# Problems in Nanobody Design: A BrnT Family Toxin

A tryptophan stands out at this site: a large, flat aromatic side chain in a target helix, right beside an acidic glutamate. Around them lie another acidic residue, a lysine, and strands that offer both greasy and positively charged side chains. What should a nanobody place against such a mixed surface?

The target is a BrnT family toxin from a Microgenomates group bacterium. Every structure and outcome here is computed, with binding judged by how a model rates the interface; nothing is measured in a laboratory.

Target sequence: MTRIKIKKLVWDEWNIKHIEKHNATVREAEEAVKNFITHIKGKNGRYIAMGRSGTRLMSLVVRRISAGVYYPVSVRDSSRKERKEIYEKEKV

Starting nanobody: QVQLVESGGGLVQAGGSLRLSCTASGRTISTYTMAWFRQAPGKEREFLATVGPSGIVTYYMDSVKGRFTISRDKGKNTVYLQMDSLKPEDTAVYYCTALDLRSGPFAYWGQGTQVTVSS

Computed backbone of the complex, before any changes:
């Protein structure tokens, strides 16, 4: 089992503006990574990292640049399917 | 289809400076995020810094922040890495790349330029 470890997120003009369209901020994305819960493997070599920013369950579609360094392609509220993965991992 | 050529490496004393250049040919890279990496013997290739298409938005890893400065010219087909306060642990082959991180792996790598920092 391969667990990704996100130490740094890389931001540029594109992804900062792109996540704002989904009502997300760089701050919320960074908080979600600090409060990482789980991930799943996405399409085309991407991962979906899931974590919390406060009470908000968030999903980050990320691409690996190098060990521990990821580029967020999208940041949004977690989907219904993704929330099931989160609940399974948190088991309350 | 894009050729990247790194230059400006060499031997320098600790505390010294070097300026690396990366020139693209074949097609413009003005719309891509550009990055510098390095690889020391026996280690994985290490990401160092990025500069976005505007030349304004930059990002640095903690290991080089404050010492290295990434920039690009107004034509945006040349990227620079100004390296100050060099340390022996900065010894590596330095690579630039044109990354398309949004649509998939679209990375072009040159042969690199050697930087050697003597103590």
């Amino acid at each position: 089992m391969t667990r990704i470890k996100i130490k740094k997120l890389v931001w540029d003009e594109w992804n900062i503006k792109h996540i704002e369209k989904h009502n997300a901020t760089v701050r919320e994305a960074e908080e979600a990574v600090k409060n990482f819960i789980t991930h799943i493997k996405g399409k085309n070599g991407r991962y979906i990292a899931m974590g919390r920013s406060g009470t908000r369950l968030m999903s980050l579609v990320v691409r690996r640049i190098s060990a521990g360094v990821y580029y967020p392609v999208s940041v949004r509220d977690s989907s219904r399917k993704e929330r099931k993965e989160i609940y399974e991992k948190e088991k309350v | 289809q894009v050729q990247l050529v790194e230059s400006g490496g060499g031997l320098v004393q600790a505390g010294g400076s070097l300026r690396l250049s990366c020139t693209a040919s074949g097609r413009t890279i003005s719309t891509y995020t550009m990055a510098w990496f390095r690889q020391a013997p026996g280690k994985e290739r290490e990401f160092l810094a990025t500069v976005g298409p505007s030349g304004i938005v930059t990002y640095y890893m903690d290991s080089v922040k404050g010492r290295f400065t990434i920039s690009r010219d107004k034509g945006k087909n040349t990227v620079y890495l100004q390296m100050d306060s060099l340390k022996p642990e900065d010894t590596a082959v330095y690579y630039c790349t044109a990354l398309d991180l949004r649509s998939g792996p679209f990375a072009y790598w040159g042969q690199g330029t050697q930087v050697t920092v003597s103590s």

Numbers simply count along each chain as shown, not by an antibody scheme. In the starting model, binder CDR2 faces target D12 and E13, CDR3 reaches target W14 and Y71, and framework residues F37 and F47 cover the greasy strand residues V10, I65 and V69. This nanobody is the first "current lead". Each mutant is compared with the lead of the moment and replaces it only if it is predicted to bind better.

## I56->H with V57->R

Is binding better after I56->H and V57->R, two neighboring swaps in CDR2? Not better; predicted binding is about unchanged, and the lead stays.

I56 only grazes target E13, and H56 does the same. V57 packs against target D12 and E13, whereas R57 packs against W11, D12 and I16. Arginine's positive charge suits acidic D12, but the mutant seems to exchange contacts rather than add to them.

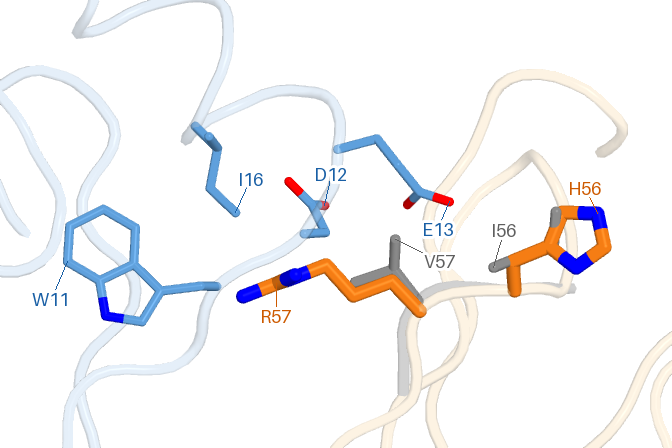
Close-up of I56->H and V57->R, with the old side chains in gray, the new ones in orange and target residues W11, D12, E13 and I16 in blue. In every panel, a dashed line is a polar contact in that particular model; the description keeps to bonds found in a majority of the models.

## T33->S, V57->I and T58->K

Are T33->S in CDR1 and V57->I and T58->K in CDR2 tolerated together without loss of affinity? Yes, tolerated, with predicted affinity about unchanged. The lead stays.

S33 keeps the hydrogen bond that T33 makes to target D12, as expected of another small hydroxyl side chain. I57 still packs on D12 and E13 and adds I16. Position 58 has no steady target contact with either residue. Elsewhere, R102 loses its backbone hydrogen bond to target R46, with no visible penalty.

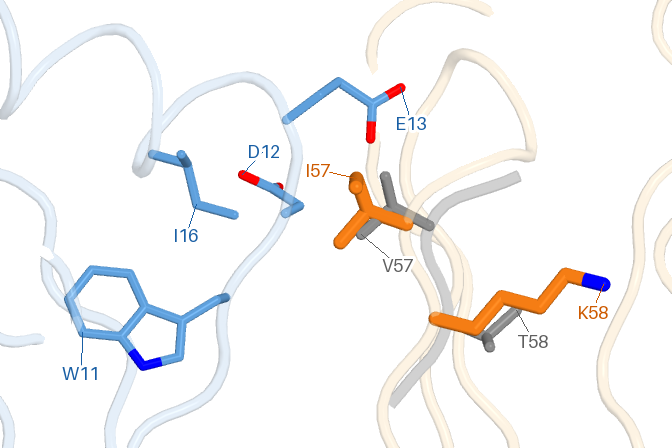
Close-up of V57->I and T58->K, with target residues W11, D12, E13 and I16.

## T33->K, S54->T and R102->S

Do T33->K in CDR1, S54->T in CDR2 and R102->S in CDR3 reduce the binder's affinity for the target? Yes, predicted affinity falls by a wide margin, and the lead stays.

In the lead, T33 hydrogen-bonds to target D12, S54 bonds to E13 through both side chain and backbone, and R102 packs on W14 and Y71. The mutant's placement on the target is too uncertain to read any replacement contacts. One likely factor is size, since serine is too small to cover W14 as arginine does, but the three swaps cannot be separated.

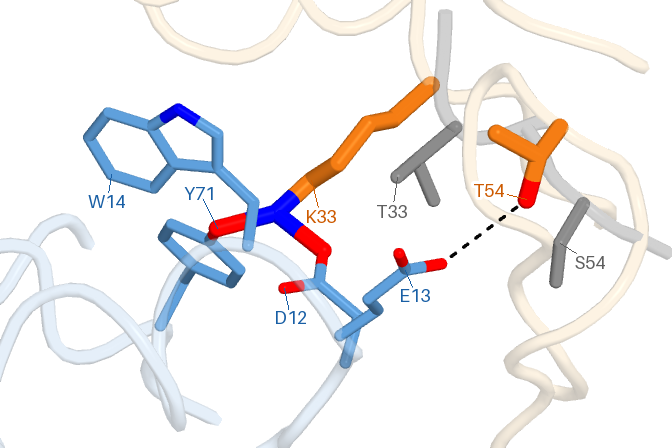
Close-up of T33->K and S54->T, with target residues D12, E13, W14 and Y71.

## P53->R with S54->N

True or false: with P53->R and S54->N, adjacent swaps in CDR2, the binder no longer binds the target as well as the current lead. False; it is predicted to bind about as well. The lead stays.

P53 merely brushes target E13, while R53 packs on W14. S54 gives up its side-chain and backbone hydrogen bonds to E13, and N54 makes only slight contact there. Arginine's long side chain against the broad tryptophan may offset what is lost at E13.

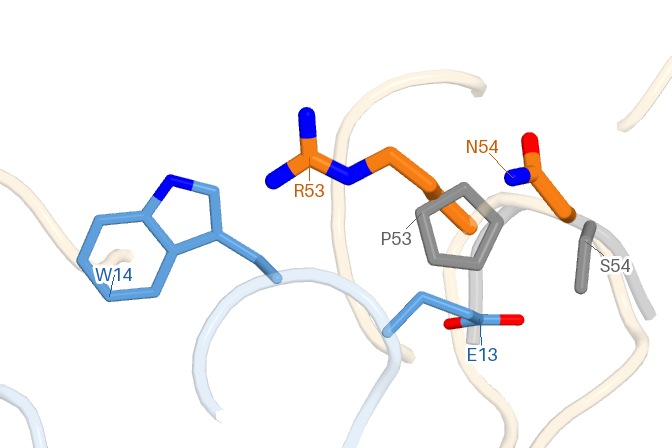
Close-up of P53->R and S54->N, with target residues E13 and W14.

## V57->I

True or false: V57->I in CDR2, made alone, would cost the binder some of its binding to the target. False; binding is predicted to hold about level, and the lead stays.

V57 packs on target D12 and E13, and so does I57. The two side chains are both greasy and differ little in size, which probably explains the similar result. Binder D62 loses its salt bridge with target K8, yet the prediction barely registers it.

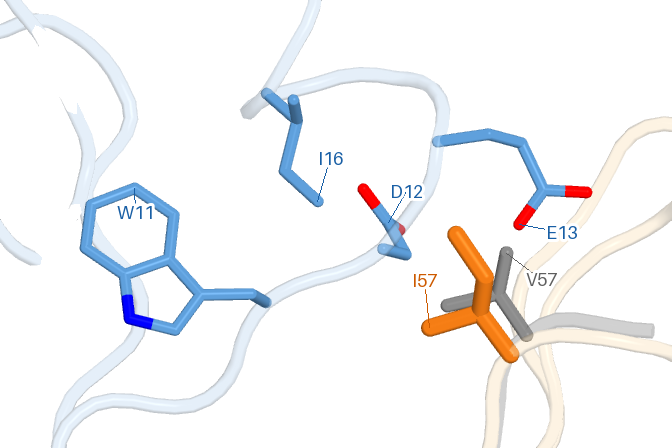
Close-up of V57->I, with target residues W11, D12, E13 and I16.

## Y59->F, R102->P and G104->S

Is binding better after Y59->F in CDR2 together with R102->P and G104->S in CDR3? Not better; the prediction is about the same, and the lead stays.

Y59 packs on target L9 and V10. F59 keeps both and adds K8, as its similar aromatic ring would allow. P102 still packs on W14 but loses R102's contact with Y71 and backbone hydrogen bond to R46. S104 drops G104's faint touch on R63. Meanwhile, binder E44 gains a salt bridge with target R64, so losses and gains may roughly cancel.

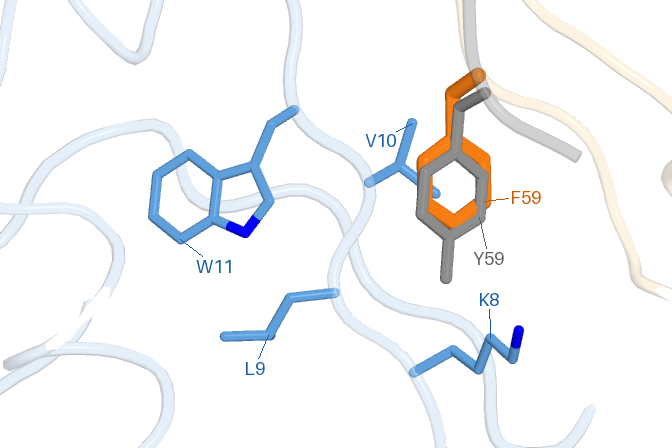
Close-up of Y59->F, with target residues K8, L9, V10 and W11.

## S54->K

Is S54->K in CDR2 tolerated without loss of affinity? Yes, and predicted affinity even improves. This mutant becomes the current lead.

S54 hydrogen-bonds to target E13 through both its side chain and its backbone. K54 keeps the backbone bond and packs its longer side chain on E13. Its neighbors join in: I56 now packs on E13, and both I56 and V57 make backbone hydrogen bonds to it. A positive lysine beside a negative glutamate is a likely reason for the gain.

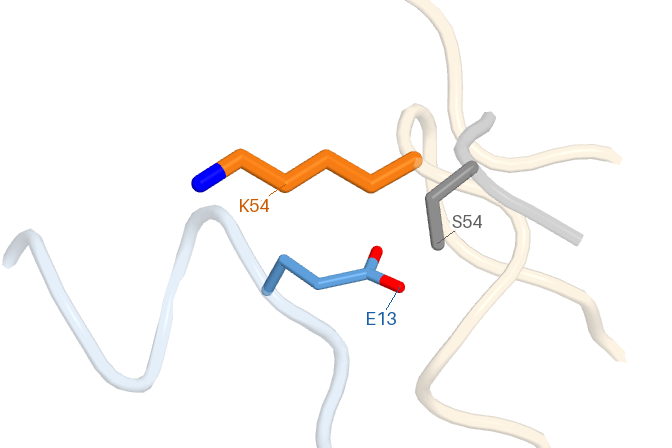
Close-up of S54->K, with target residue E13.

## G52->A with G104->T

Do G52->A in CDR2 and G104->T in CDR3 reduce the binder's affinity for the target? Yes, predicted affinity decreases, and the lead with K54 stays.

The swapped positions hardly change their own contacts: residue 52 still grazes target D12 and E13, and residue 104 still grazes R63. The visible losses are next door, where I56 gives up its packing and backbone hydrogen bond to E13 and V57 its backbone bond to the same residue. M61 gains packing on K8. The added bulk may disturb CDR2, but the pair does not show which swap matters.

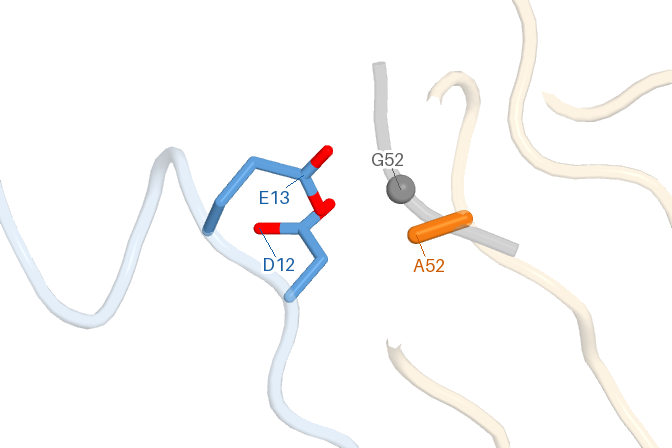
Close-up of G52->A, with target residues D12 and E13.

## T33->L, G52->N and Y59->E

True or false: with T33->L in CDR1 and G52->N and Y59->E in CDR2, the binder no longer binds the target as well as the current lead. True; it is predicted to bind far less well. The lead stays.

L33 trades T33's hydrogen bond to target D12 for packing on D12 and Y71. N52 turns a slight touch into packing on D12 and a hydrogen bond to E13. Y59 packs on K8 and V10; E59 instead forms a salt bridge with K8. I56 loses its contacts with E13, and V57 its packing on D12. A charged glutamate is a poor substitute for an aromatic ring beside greasy V10, which may contribute, though the blame cannot be divided among the three.

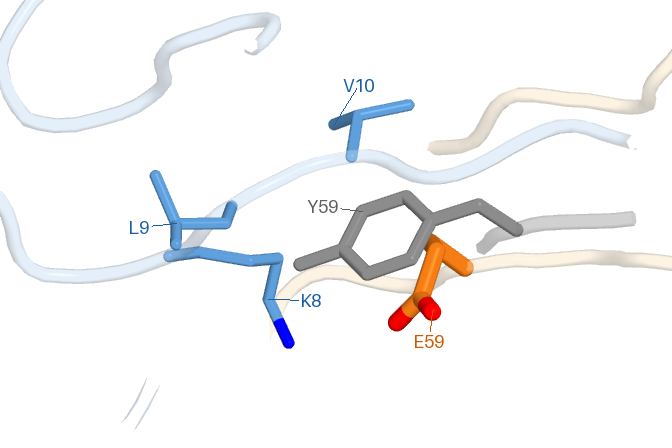
Close-up of Y59->E, with target residues K8, L9 and V10.

## K54->Q with P105->L

True or false: K54->Q in CDR2 and P105->L in CDR3 would cost the binder some of its binding to the target. True, some binding is predicted to be lost, and the lead stays.

K54 packs on target E13 and holds it with a backbone hydrogen bond; Q54 keeps only the packing. P105 just grazes R63, while L105 packs on it. Farther off, V57 loses I16 and L101 loses Y71. Glutamine lacks lysine's positive charge, a plausible handicap beside E13, but this pair alone cannot say which swap is responsible.

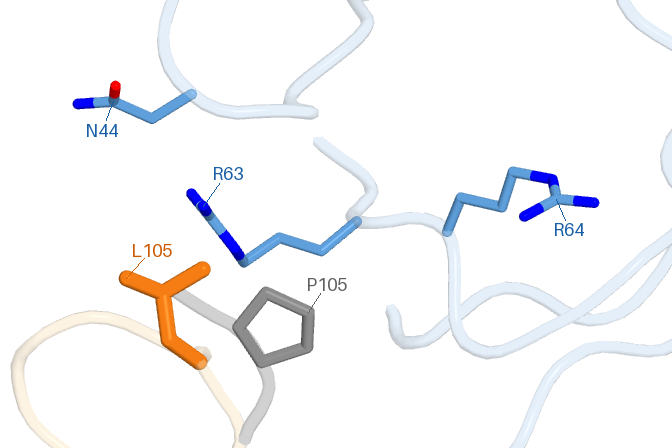
Close-up of P105->L, with target residues N44, R63 and R64.

## P105->L

Is binding better after P105->L in CDR3, now made alone? Not better; it is predicted to be worse, and the lead stays.

L105 again packs on target R63, which P105 only grazes, and binder E44 gains a salt bridge with R64. In exchange, I56 loses its packing on E13, V57 on I16 and L101 on Y71. The new contacts apparently do not repay the lost ones. This swap is therefore enough to lower the prediction by itself, which leaves the effect of K54->Q in the previous pair open.

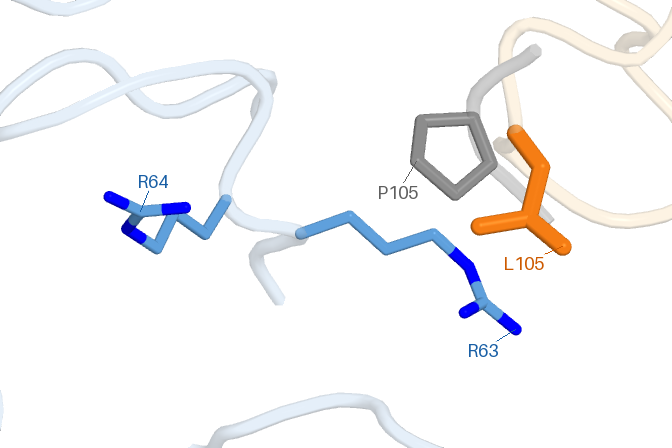
Close-up of P105->L, with target residues R63 and R64.

## K54->N with L99->Q

Are K54->N in CDR2 and L99->Q in CDR3 tolerated without loss of affinity? No, much of the predicted affinity is lost, and the lead stays.

K54 packs on target E13 and makes a backbone hydrogen bond to it, while L99 lightly touches Y71. The model cannot settle how this mutant sits, so its contacts cannot be compared. Asparagine is shorter than lysine and uncharged, which may weaken the hold on E13. Polar glutamine in place of greasy leucine could also matter, and the two effects are not separated.

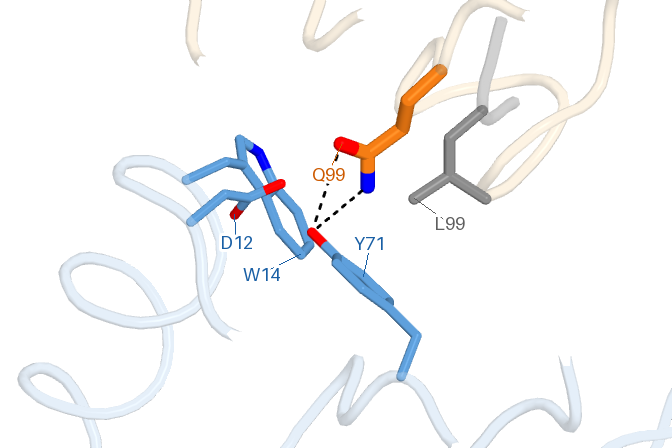
Close-up of L99->Q, with target residues D12, W14 and Y71.

## V57->I with S103->T

Do V57->I in CDR2 and S103->T in CDR3 reduce the binder's affinity for the target? No, predicted affinity increases. Both swaps join K54 in the new lead.

V57 packs on target D12, E13 and I16 and makes a backbone hydrogen bond to E13. I57 keeps all of this except the packing on I16. S103 has no steady contact, and T103 only skims R46. These small changes do not explain the gain. V57->I alone left the starting design about level, but here it sits beside K54 and T103, so credit stays with the pair.

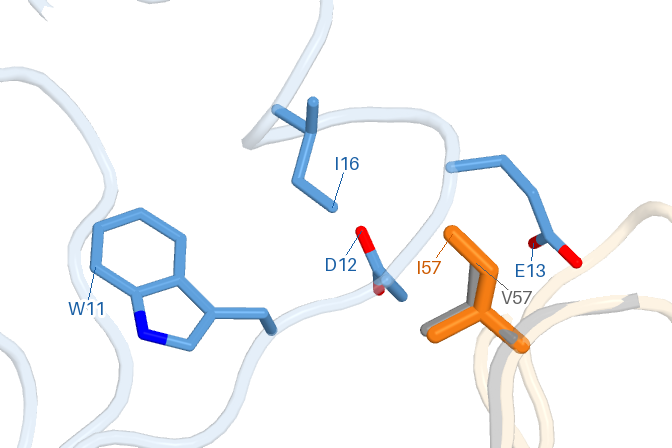
Close-up of V57->I, with target residues W11, D12, E13 and I16.

## P105->L, on the new lead

True or false: with P105->L made on the lead that now carries K54, I57 and T103, the binder no longer binds the target as well. True; it is predicted to bind less well, and the lead stays.

As before, L105 packs on target R63 where P105 barely makes contact. This time the recorded loss is K54's backbone hydrogen bond to E13. Greasy contact with the arginine seems not to make up for a weaker hold on the glutamate.

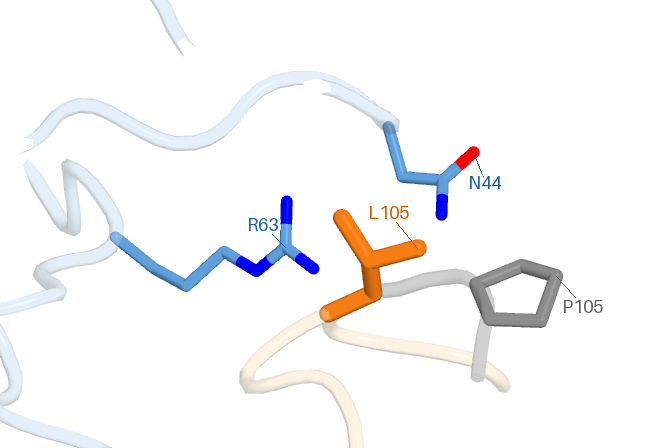
Close-up of P105->L, with the old binder laid onto the new pose and target residues N44 and R63.

## T58->K, L101->N and P105->L

True or false: T58->K in CDR2 with L101->N and P105->L in CDR3 would cost the binder some of its binding to the target. False; it is predicted to gain binding, and by a large step. All three swaps enter the lead.

L101 packs on target Y71. N101 instead hydrogen-bonds to both D12 and Y71 and packs on W14. L105 packs on R63, T103 adds a backbone hydrogen bond to R63, and T33 now packs on D12. K58 still has no steady contact, while I56 loses packing on E13 and Y59 on K8. Asparagine's polarity suits D12 and the tyrosine, a likely part of the gain. P105->L alone is unfavorable on this same lead, so its companions change the result, but the shares of N101 and K58 remain unresolved.

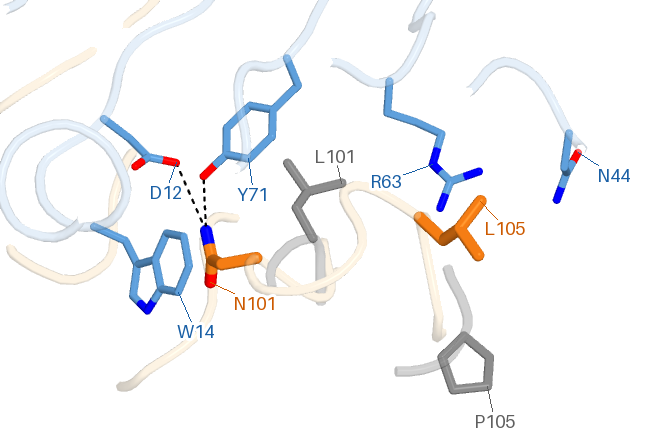
Close-up of L101->N and P105->L, with the old binder laid onto the new pose and target residues D12, W14, N44, R63 and Y71.

## P53->I, G55->F and I57->P

Is binding better after P53->I, G55->F and I57->P, all in CDR2? Not better; it is predicted to be far worse, and the lead stays.

P53 packs on target E13, G55 grazes it, and I57 packs on D12 and E13 while making a backbone hydrogen bond to E13. The mutant has no dependable placement, so its new contacts stay unknown. Phenylalanine is far bulkier than glycine and may crowd this closely fitted loop, but any of the three swaps could be at fault.

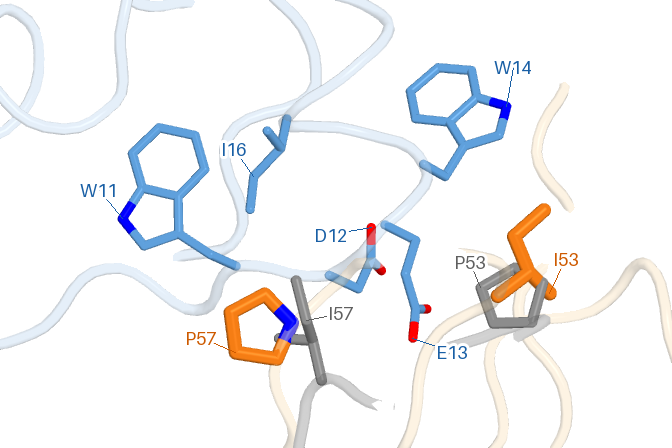
Close-up of P53->I and I57->P, with the variant laid onto the earlier design's pose and target residues W11, D12, E13, W14 and I16.

## The design that stands

The last lead is the best overall. It carries S54->K, V57->I, T58->K, L101->N, S103->T and P105->L, and is predicted to bind far better than the starting nanobody, through an interface the model places with confidence.

Final nanobody: QVQLVESGGGLVQAGGSLRLSCTASGRTISTYTMAWFRQAPGKEREFLATVGPKGIIKYYMDSVKGRFTISRDKGKNTVYLQMDSLKPEDTAVYYCTALDNRTGLFAYWGQGTQVTVSS

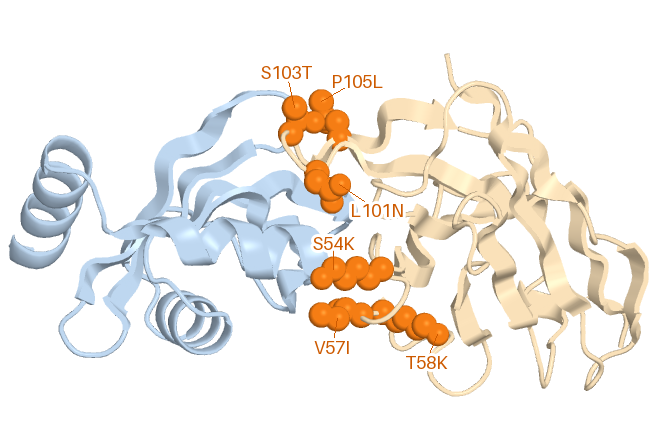
The whole final complex, with the target in pale blue, the binder in pale orange and the side chains that differ from the start as orange spheres.

## What this target wants from a binder

The predictions favor a CDR2 that holds target E13 closely. Position 54 is best served by lysine, long and positive, the one swap there that helps by itself. Asparagine, threonine and glutamine bring no gain in the combinations tried, though their partners share the doubt. Position 57 suits a greasy valine or isoleucine, with its backbone bonded to E13. Arginine there is tolerated alongside H56, while proline appears only in a failed trio.

At position 33, a small hydroxyl side chain serves D12: threonine and serine both work, while lysine and leucine occur only in mutants that fall far. Position 59 favors an aromatic ring against V10, and glutamate is a doubtful choice. Framework F47 and M61 add greasy cover over the strands, F47 on I65 and V69 and M61 on V69.

In CDR3, asparagine at 101 appears to suit D12, W14 and Y71, and leucine at 105 can pack on R63. Treat them as a set with K58, because leucine at 105 is unfavorable whenever it comes without them. Be wary, too, of adding bulk at glycines 52, 55 and 104, or polarity at 99: the evidence comes from combined swaps, and serine at 104 is tolerated in one of them. A new contact is worth having only if the hold on E13 and its neighbors survives, or if something better replaces what is lost.